A tyrosine on a short loop, flanked by helices bearing hydrophobic and positively charged side chains, marks this site on bacterial holo-[acyl-carrier-protein] synthase. Facing it is a helical minibinder of 73 residues. Every structure and every effect on binding described here is computed, and none is measured.

Target sequence: MSEYFIGTDIVAVSRIEKIIQQYSDRFKKHVFTENEKNYCDLKPNPSIHYAGRFAAKEAIKKAIFSSKIINSIDFINIEIVSSNSGVPEAHVSHPDLNNIQVKISISHIEEYATAFALVSSS

Starting binder: GEGDKKALLAIIAEAYPKATTLFRIALKVARDMVREGASKAEIKKYLNFLEEAFKNDAESTRRTIQRMKGVLN

The binder's second helix supplies most of the starting interface. Its T21 hydrogen-bonds to target E58 and K61, its L22 and I25 lie against a largely hydrophobic surface, and its K28, D32 and E36 form salt bridges with target D74, K29 and R26, respectively. From the third helix, binder Y46 and F49 meet the loop tyrosine, target Y23.

The first design carries E36R, and the predicted effect is strongly unfavorable for binding. The glutamate's salt bridge to target R26 gives way to a positive charge near target K29. Binder E42 picks up R26, but binder D32 loses K29, and the new pairing apparently cannot offset the charge reversal.

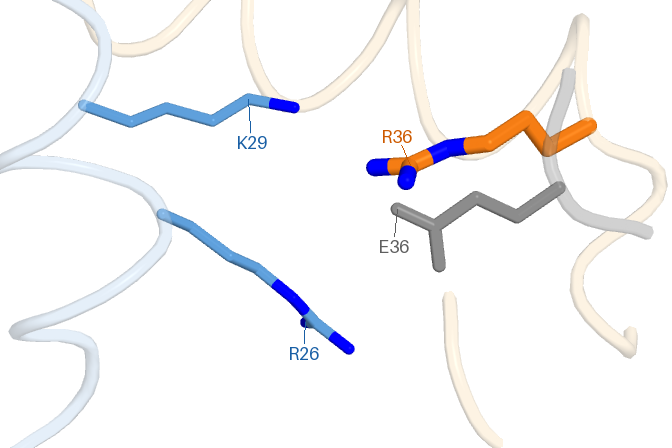
E36R beside target R26 and K29, with the old side chain in gray, the new one in orange and target residues in blue. Dashes in these pictures mark polar contacts in a single prediction; the text counts only contacts that most of the models share.

With F49V, binding to the target drops, according to the model. The phenylalanine spans target I19, Q22 and Y23, whereas valine keeps Q22 and Y23 but falls short of I19. That shorter reach probably outweighs a new backbone hydrogen bond between binder Y46 and target Y23.

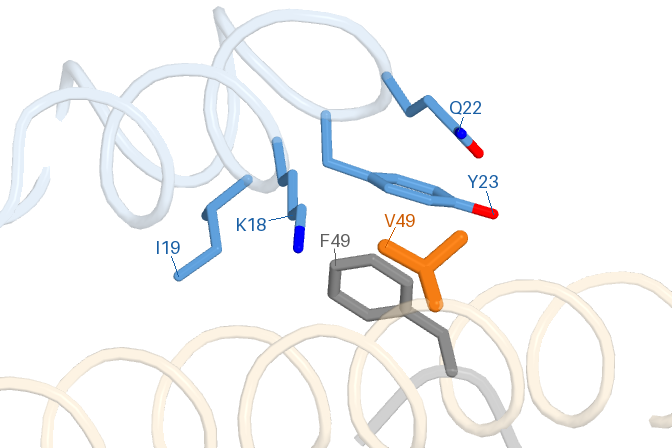
F49V with target K18, I19, Q22 and Y23.

I'd call F49Q a heavy loser for predicted binding. Glutamine hydrogen-bonds to the backbone of target Q22 but gives up the ring's packing. Binder I25 and V29 gain contacts, while the links from binder T21 to target K61 and from binder D32 to target K29 disappear. A hydrogen bond seems a poor trade for a broad nonpolar face.

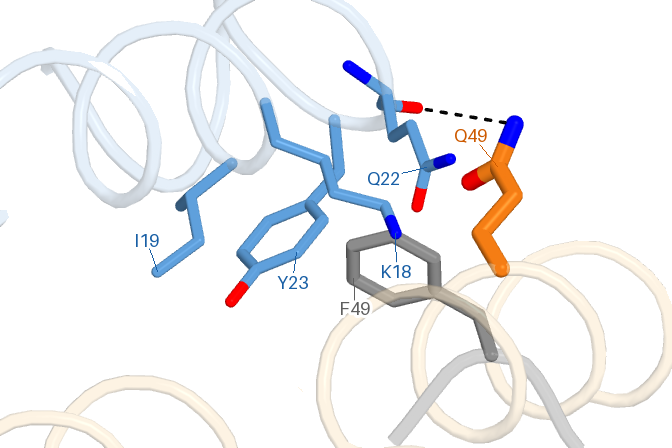
F49Q beside target K18, I19, Q22 and Y23.

Y46V weakens predicted binding. Valine still rests against target Y23, as the tyrosine does, and binder V29 and L50 now touch that residue too. The contacts alone don't explain the decline, though a small branched side chain may cover the target's ring less well.

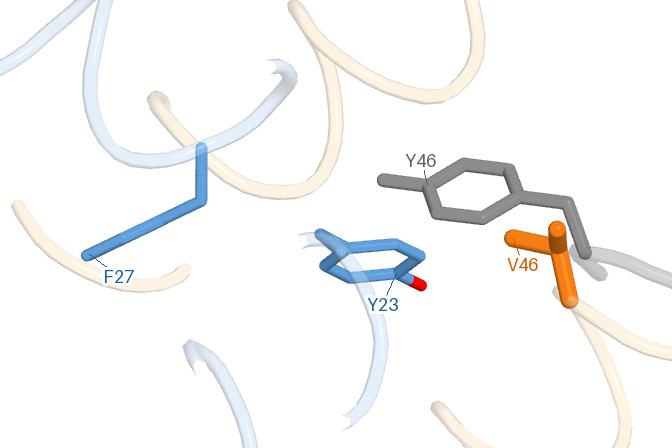
Y46V with target Y23 and F27.

The E36K mutant is expected to bind far less avidly than the best design so far, which is still the starting one. Lysine finds no lasting partner, so the bridge to target R26 goes, along with that from binder D32 to target K29. Like arginine, it probably has the wrong charge for this basic patch.

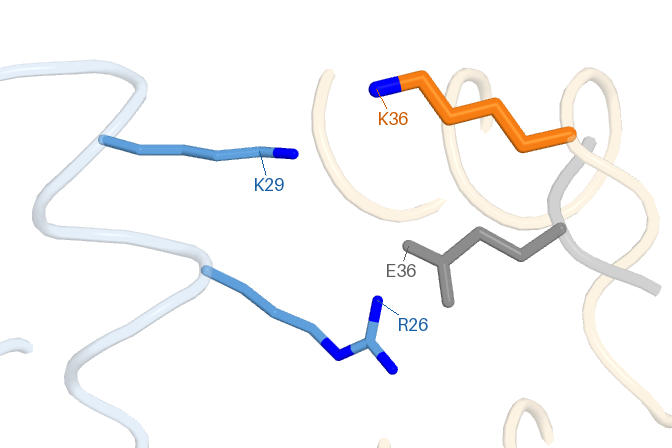
E36K with target R26 and K29.

Upon F49M, the complex is predicted to form much less readily. Methionine retains target Y23 but lets go of I19 and Q22. It is nonpolar, yet fares worse than valine, so hydrophobicity alone seems insufficient; its flexible chain may be a poor stand-in for a rigid ring.

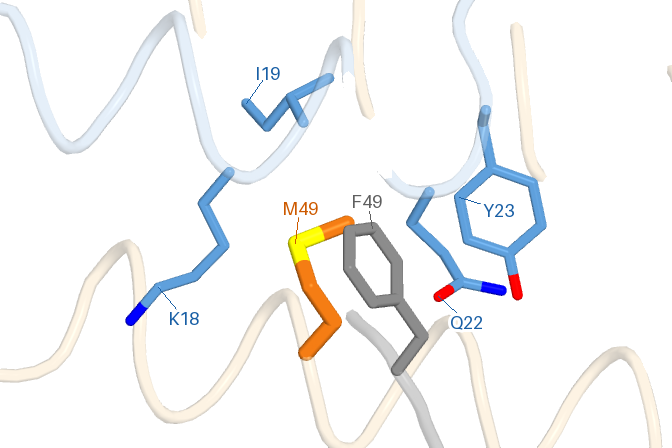
F49M near target K18, I19, Q22 and Y23.

For Y46W, the computed effect on binding is strongly unfavorable. Tryptophan keeps the contact with target Y23, but the salt bridge from binder D32 to target K29 is lost. Perhaps the larger ring shifts how the helices sit. Taken with valine, this suggests that position 46 is sensitive to size and shape.

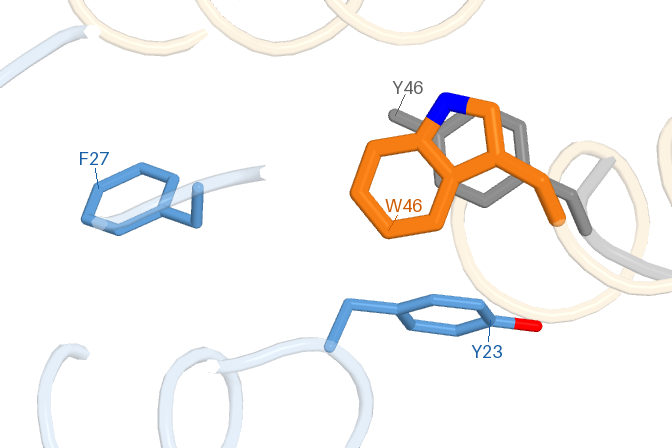
Y46W beside target Y23 and F27.

Try F49N, and modelled binding drops sharply. The short, polar asparagine only grazes target Q22 and Y23 and misses I19. As with glutamine, binder T21 loses target K61 and binder D32 loses target K29, which hints that packing at position 49 helps seat the neighboring helix.

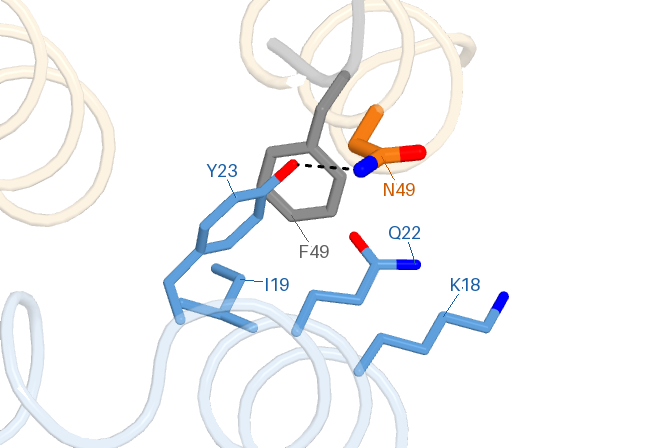
F49N with target K18, I19, Q22 and Y23.

I'd count F49S a loser by a wide margin in the predictions. Serine leaves most of the ring's space empty, scarcely reaching target Q22 and Y23. Binder T21 loses its hydrogen bonds to target E58 and K61, and binder I25 exchanges target F54 for F75. Again the disturbance appears to spread to the second helix.

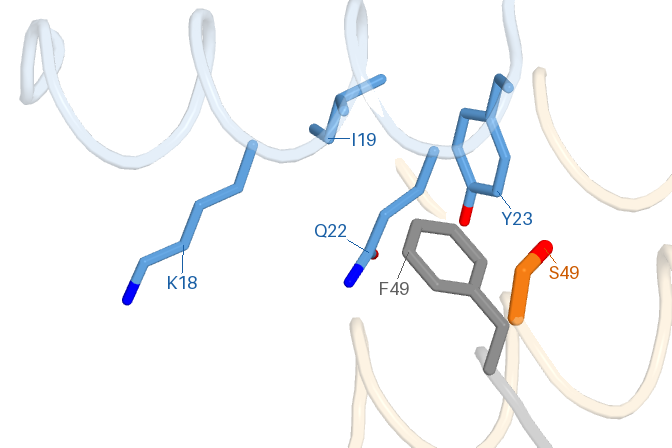
F49S alongside target K18, I19, Q22 and Y23.

A53L improves predicted binding. Alanine, a turn along the third helix from F49, merely brushes target R15, whereas leucine settles against R15, K18 and I19. Arginine and lysine have nonpolar stems beneath their charged tips, and covering these along with the isoleucine plausibly accounts for the gain. This becomes the best design so far, and L53 is carried forward.

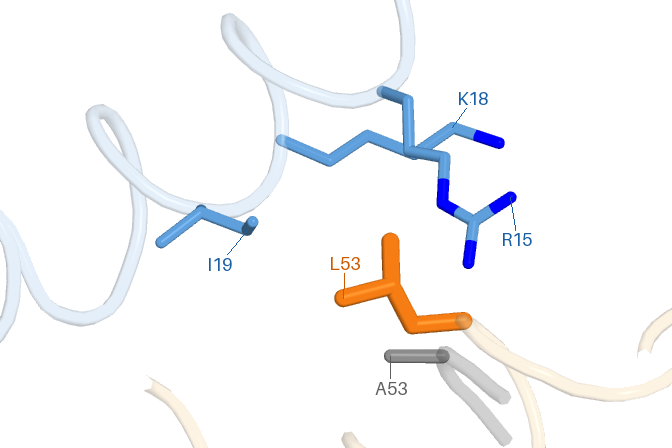
A53L with target R15, K18 and I19.

The T21S mutant is expected to bind about as well as the A53L design it is made from. Serine keeps the hydrogen bond to target E58 but loses the one to K61, as well as threonine's packing against E58 and F75. Binder I25 also trades target F54 for H30. A hydroxyl directed at E58 may be what matters most here, but with no gain, threonine stays.

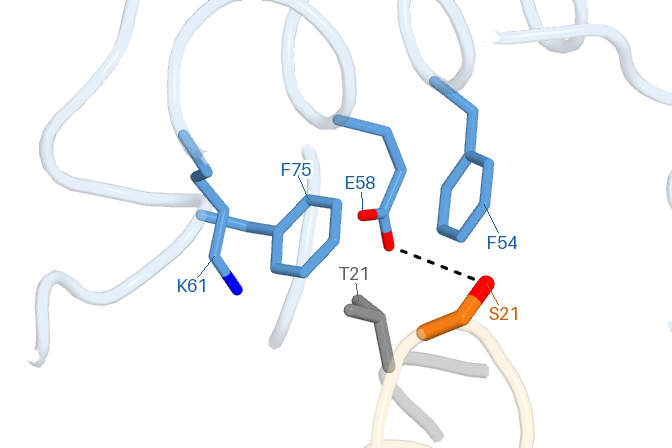
T21S among target F54, E58, K61 and F75.

Upon E36R, now with L53 present, the modelled complex forms far less readily. In this background the glutamate pairs with both target R26 and K29, and arginine puts a like charge beside each. Binder E42 again takes up R26. This time binder D32 loses no salt bridge, which points to the charge at position 36 itself as the likely cause.

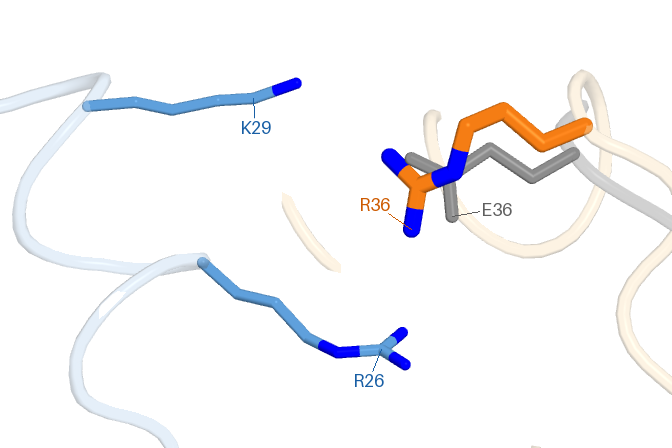
E36R near target R26 and K29.

For R31K, the computed effect is essentially neutral for binding. This arginine on the second helix only skims target H30, and lysine makes no persistent contact. The charge is conserved and there seems little to lose, so the design stays as it is.

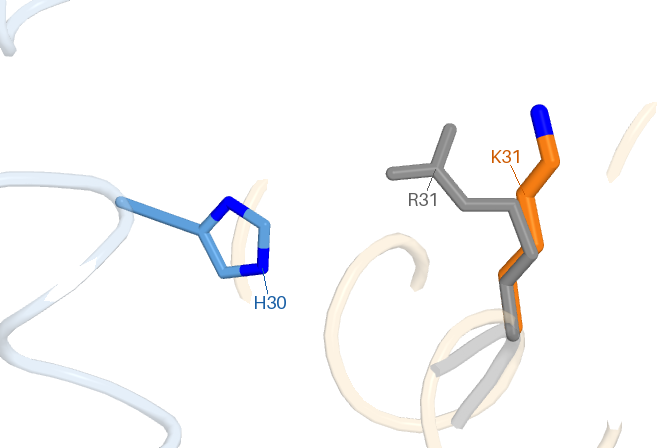
R31K with target H30.

When F49Q is tried alongside L53, binding falls steeply in the model. Here phenylalanine covers target K18, I19, Q22 and Y23, while glutamine holds only Y23, through packing and a hydrogen bond. The nearby leucine evidently cannot make up for the missing ring.

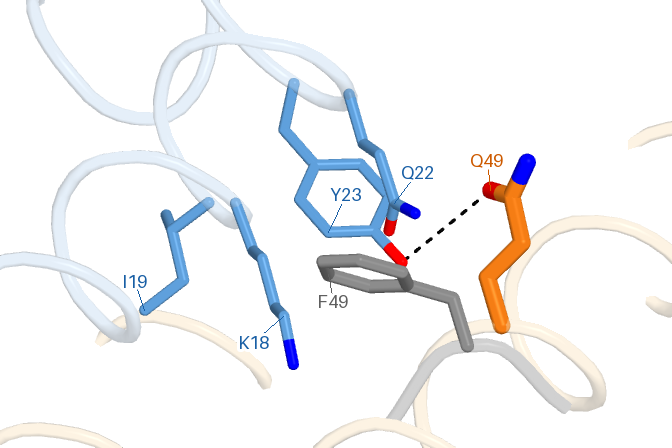
F49Q with target K18, I19, Q22 and Y23.

I'd call A26M a winner for predicted binding. The alanine, on the second helix, has no stable contact with the target, but methionine extends to target I19 and F27. Its long side chain probably fills unused space over this hydrophobic patch, where binder L22, F49 and L53 already converge on I19. The best design so far now carries both M26 and L53.

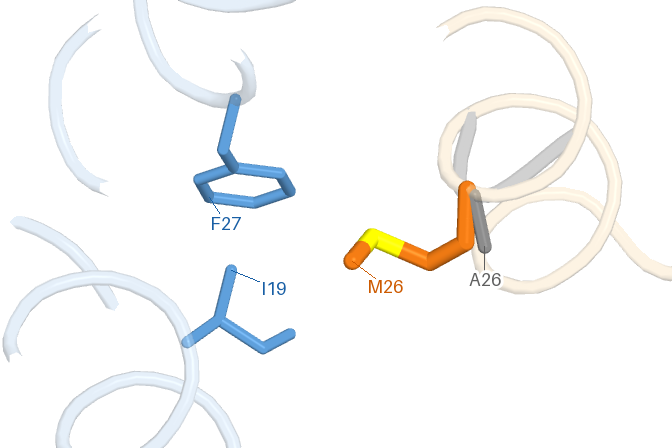
A26M with target I19 and F27.

F49V, made in that double mutant, weakens computed binding. Valine again keeps target Q22 and Y23, losing the ring's contacts with K18 and I19. Even with M26 and L53 present, the reach of phenylalanine still appears to count.

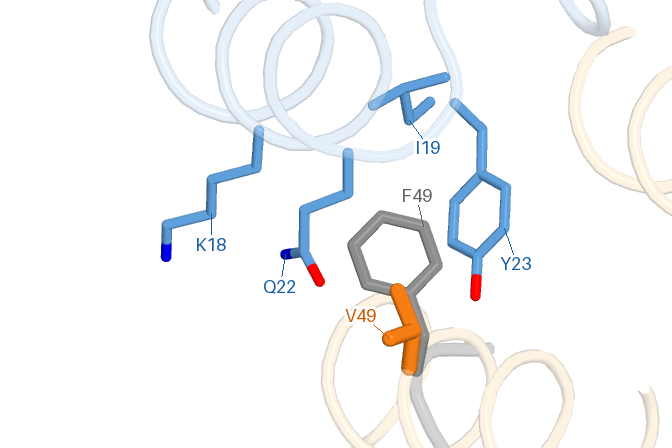
F49V beside target K18, I19, Q22 and Y23.

The D4E mutant is predicted to bind much as the best design so far does. Position 4 lies on the binder's first helix, where neither aspartate nor glutamate holds any contact with the target. Little change is what I would expect from a conservative swap outside the interface, and D4 is retained.

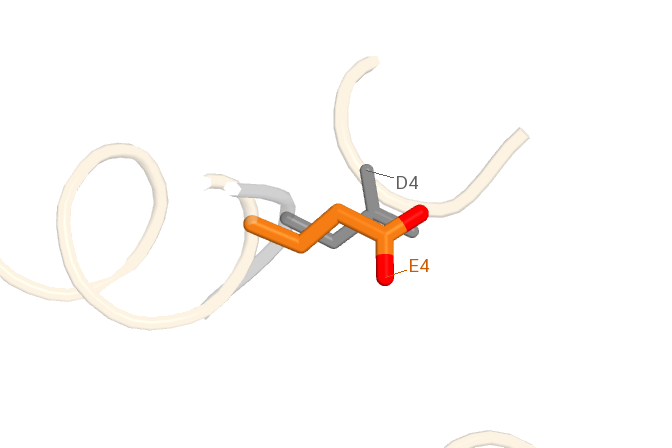
D4E, with no target residue close enough to be drawn.

The best design overall is A26M/A53L, which is predicted to bind far better than the starting design and has a confidently modelled interface.

Final binder: GEGDKKALLAIIAEAYPKATTLFRIMLKVARDMVREGASKAEIKKYLNFLEELFKNDAESTRRTIQRMKGVLN

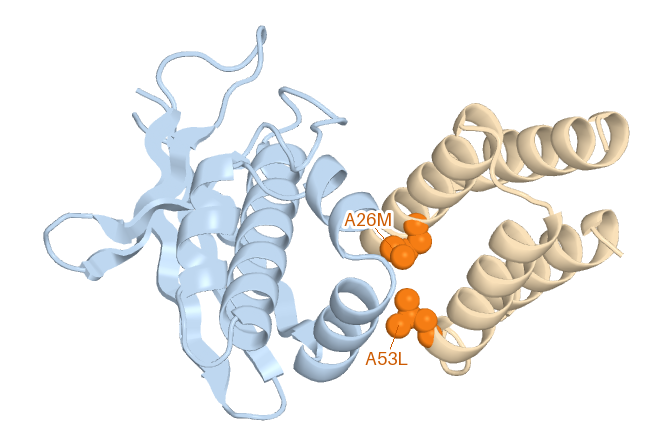
The whole final complex, with the target in pale blue, the binder in pale orange and the side chains that differ from the start as orange spheres.

The predictions favor a binder that covers the surface around target I19, Y23 and F27 with well-fitted nonpolar side chains. On the binder, that means methionine at 26 reaching target I19 and F27, leucine at 53 against target R15 and I19, and phenylalanine at 49 lying across target K18, I19, Q22 and Y23. Tyrosine at binder position 46 suits target Y23 better than either valine or tryptophan. Binder L22 and I25 extend the hydrophobic contact toward target V31 and F54, though neither is varied here.

Around that core, the predictions favor complementary charge, particularly an acidic residue at binder position 36 facing target R26 and K29. The salt bridges from binder K28, D32 and D57 to target D74, K29 and R15 fit the same pattern, although no mutation tests them directly. At binder position 21, either threonine or serine can offer a hydroxyl to target E58, and positions 4 and 31 tolerate the conservative swaps tried. The changes to avoid, by these predictions, are a positive charge at 36, a much smaller or bulkier residue at 46, and a small, polar or flexible replacement for the ring at 49.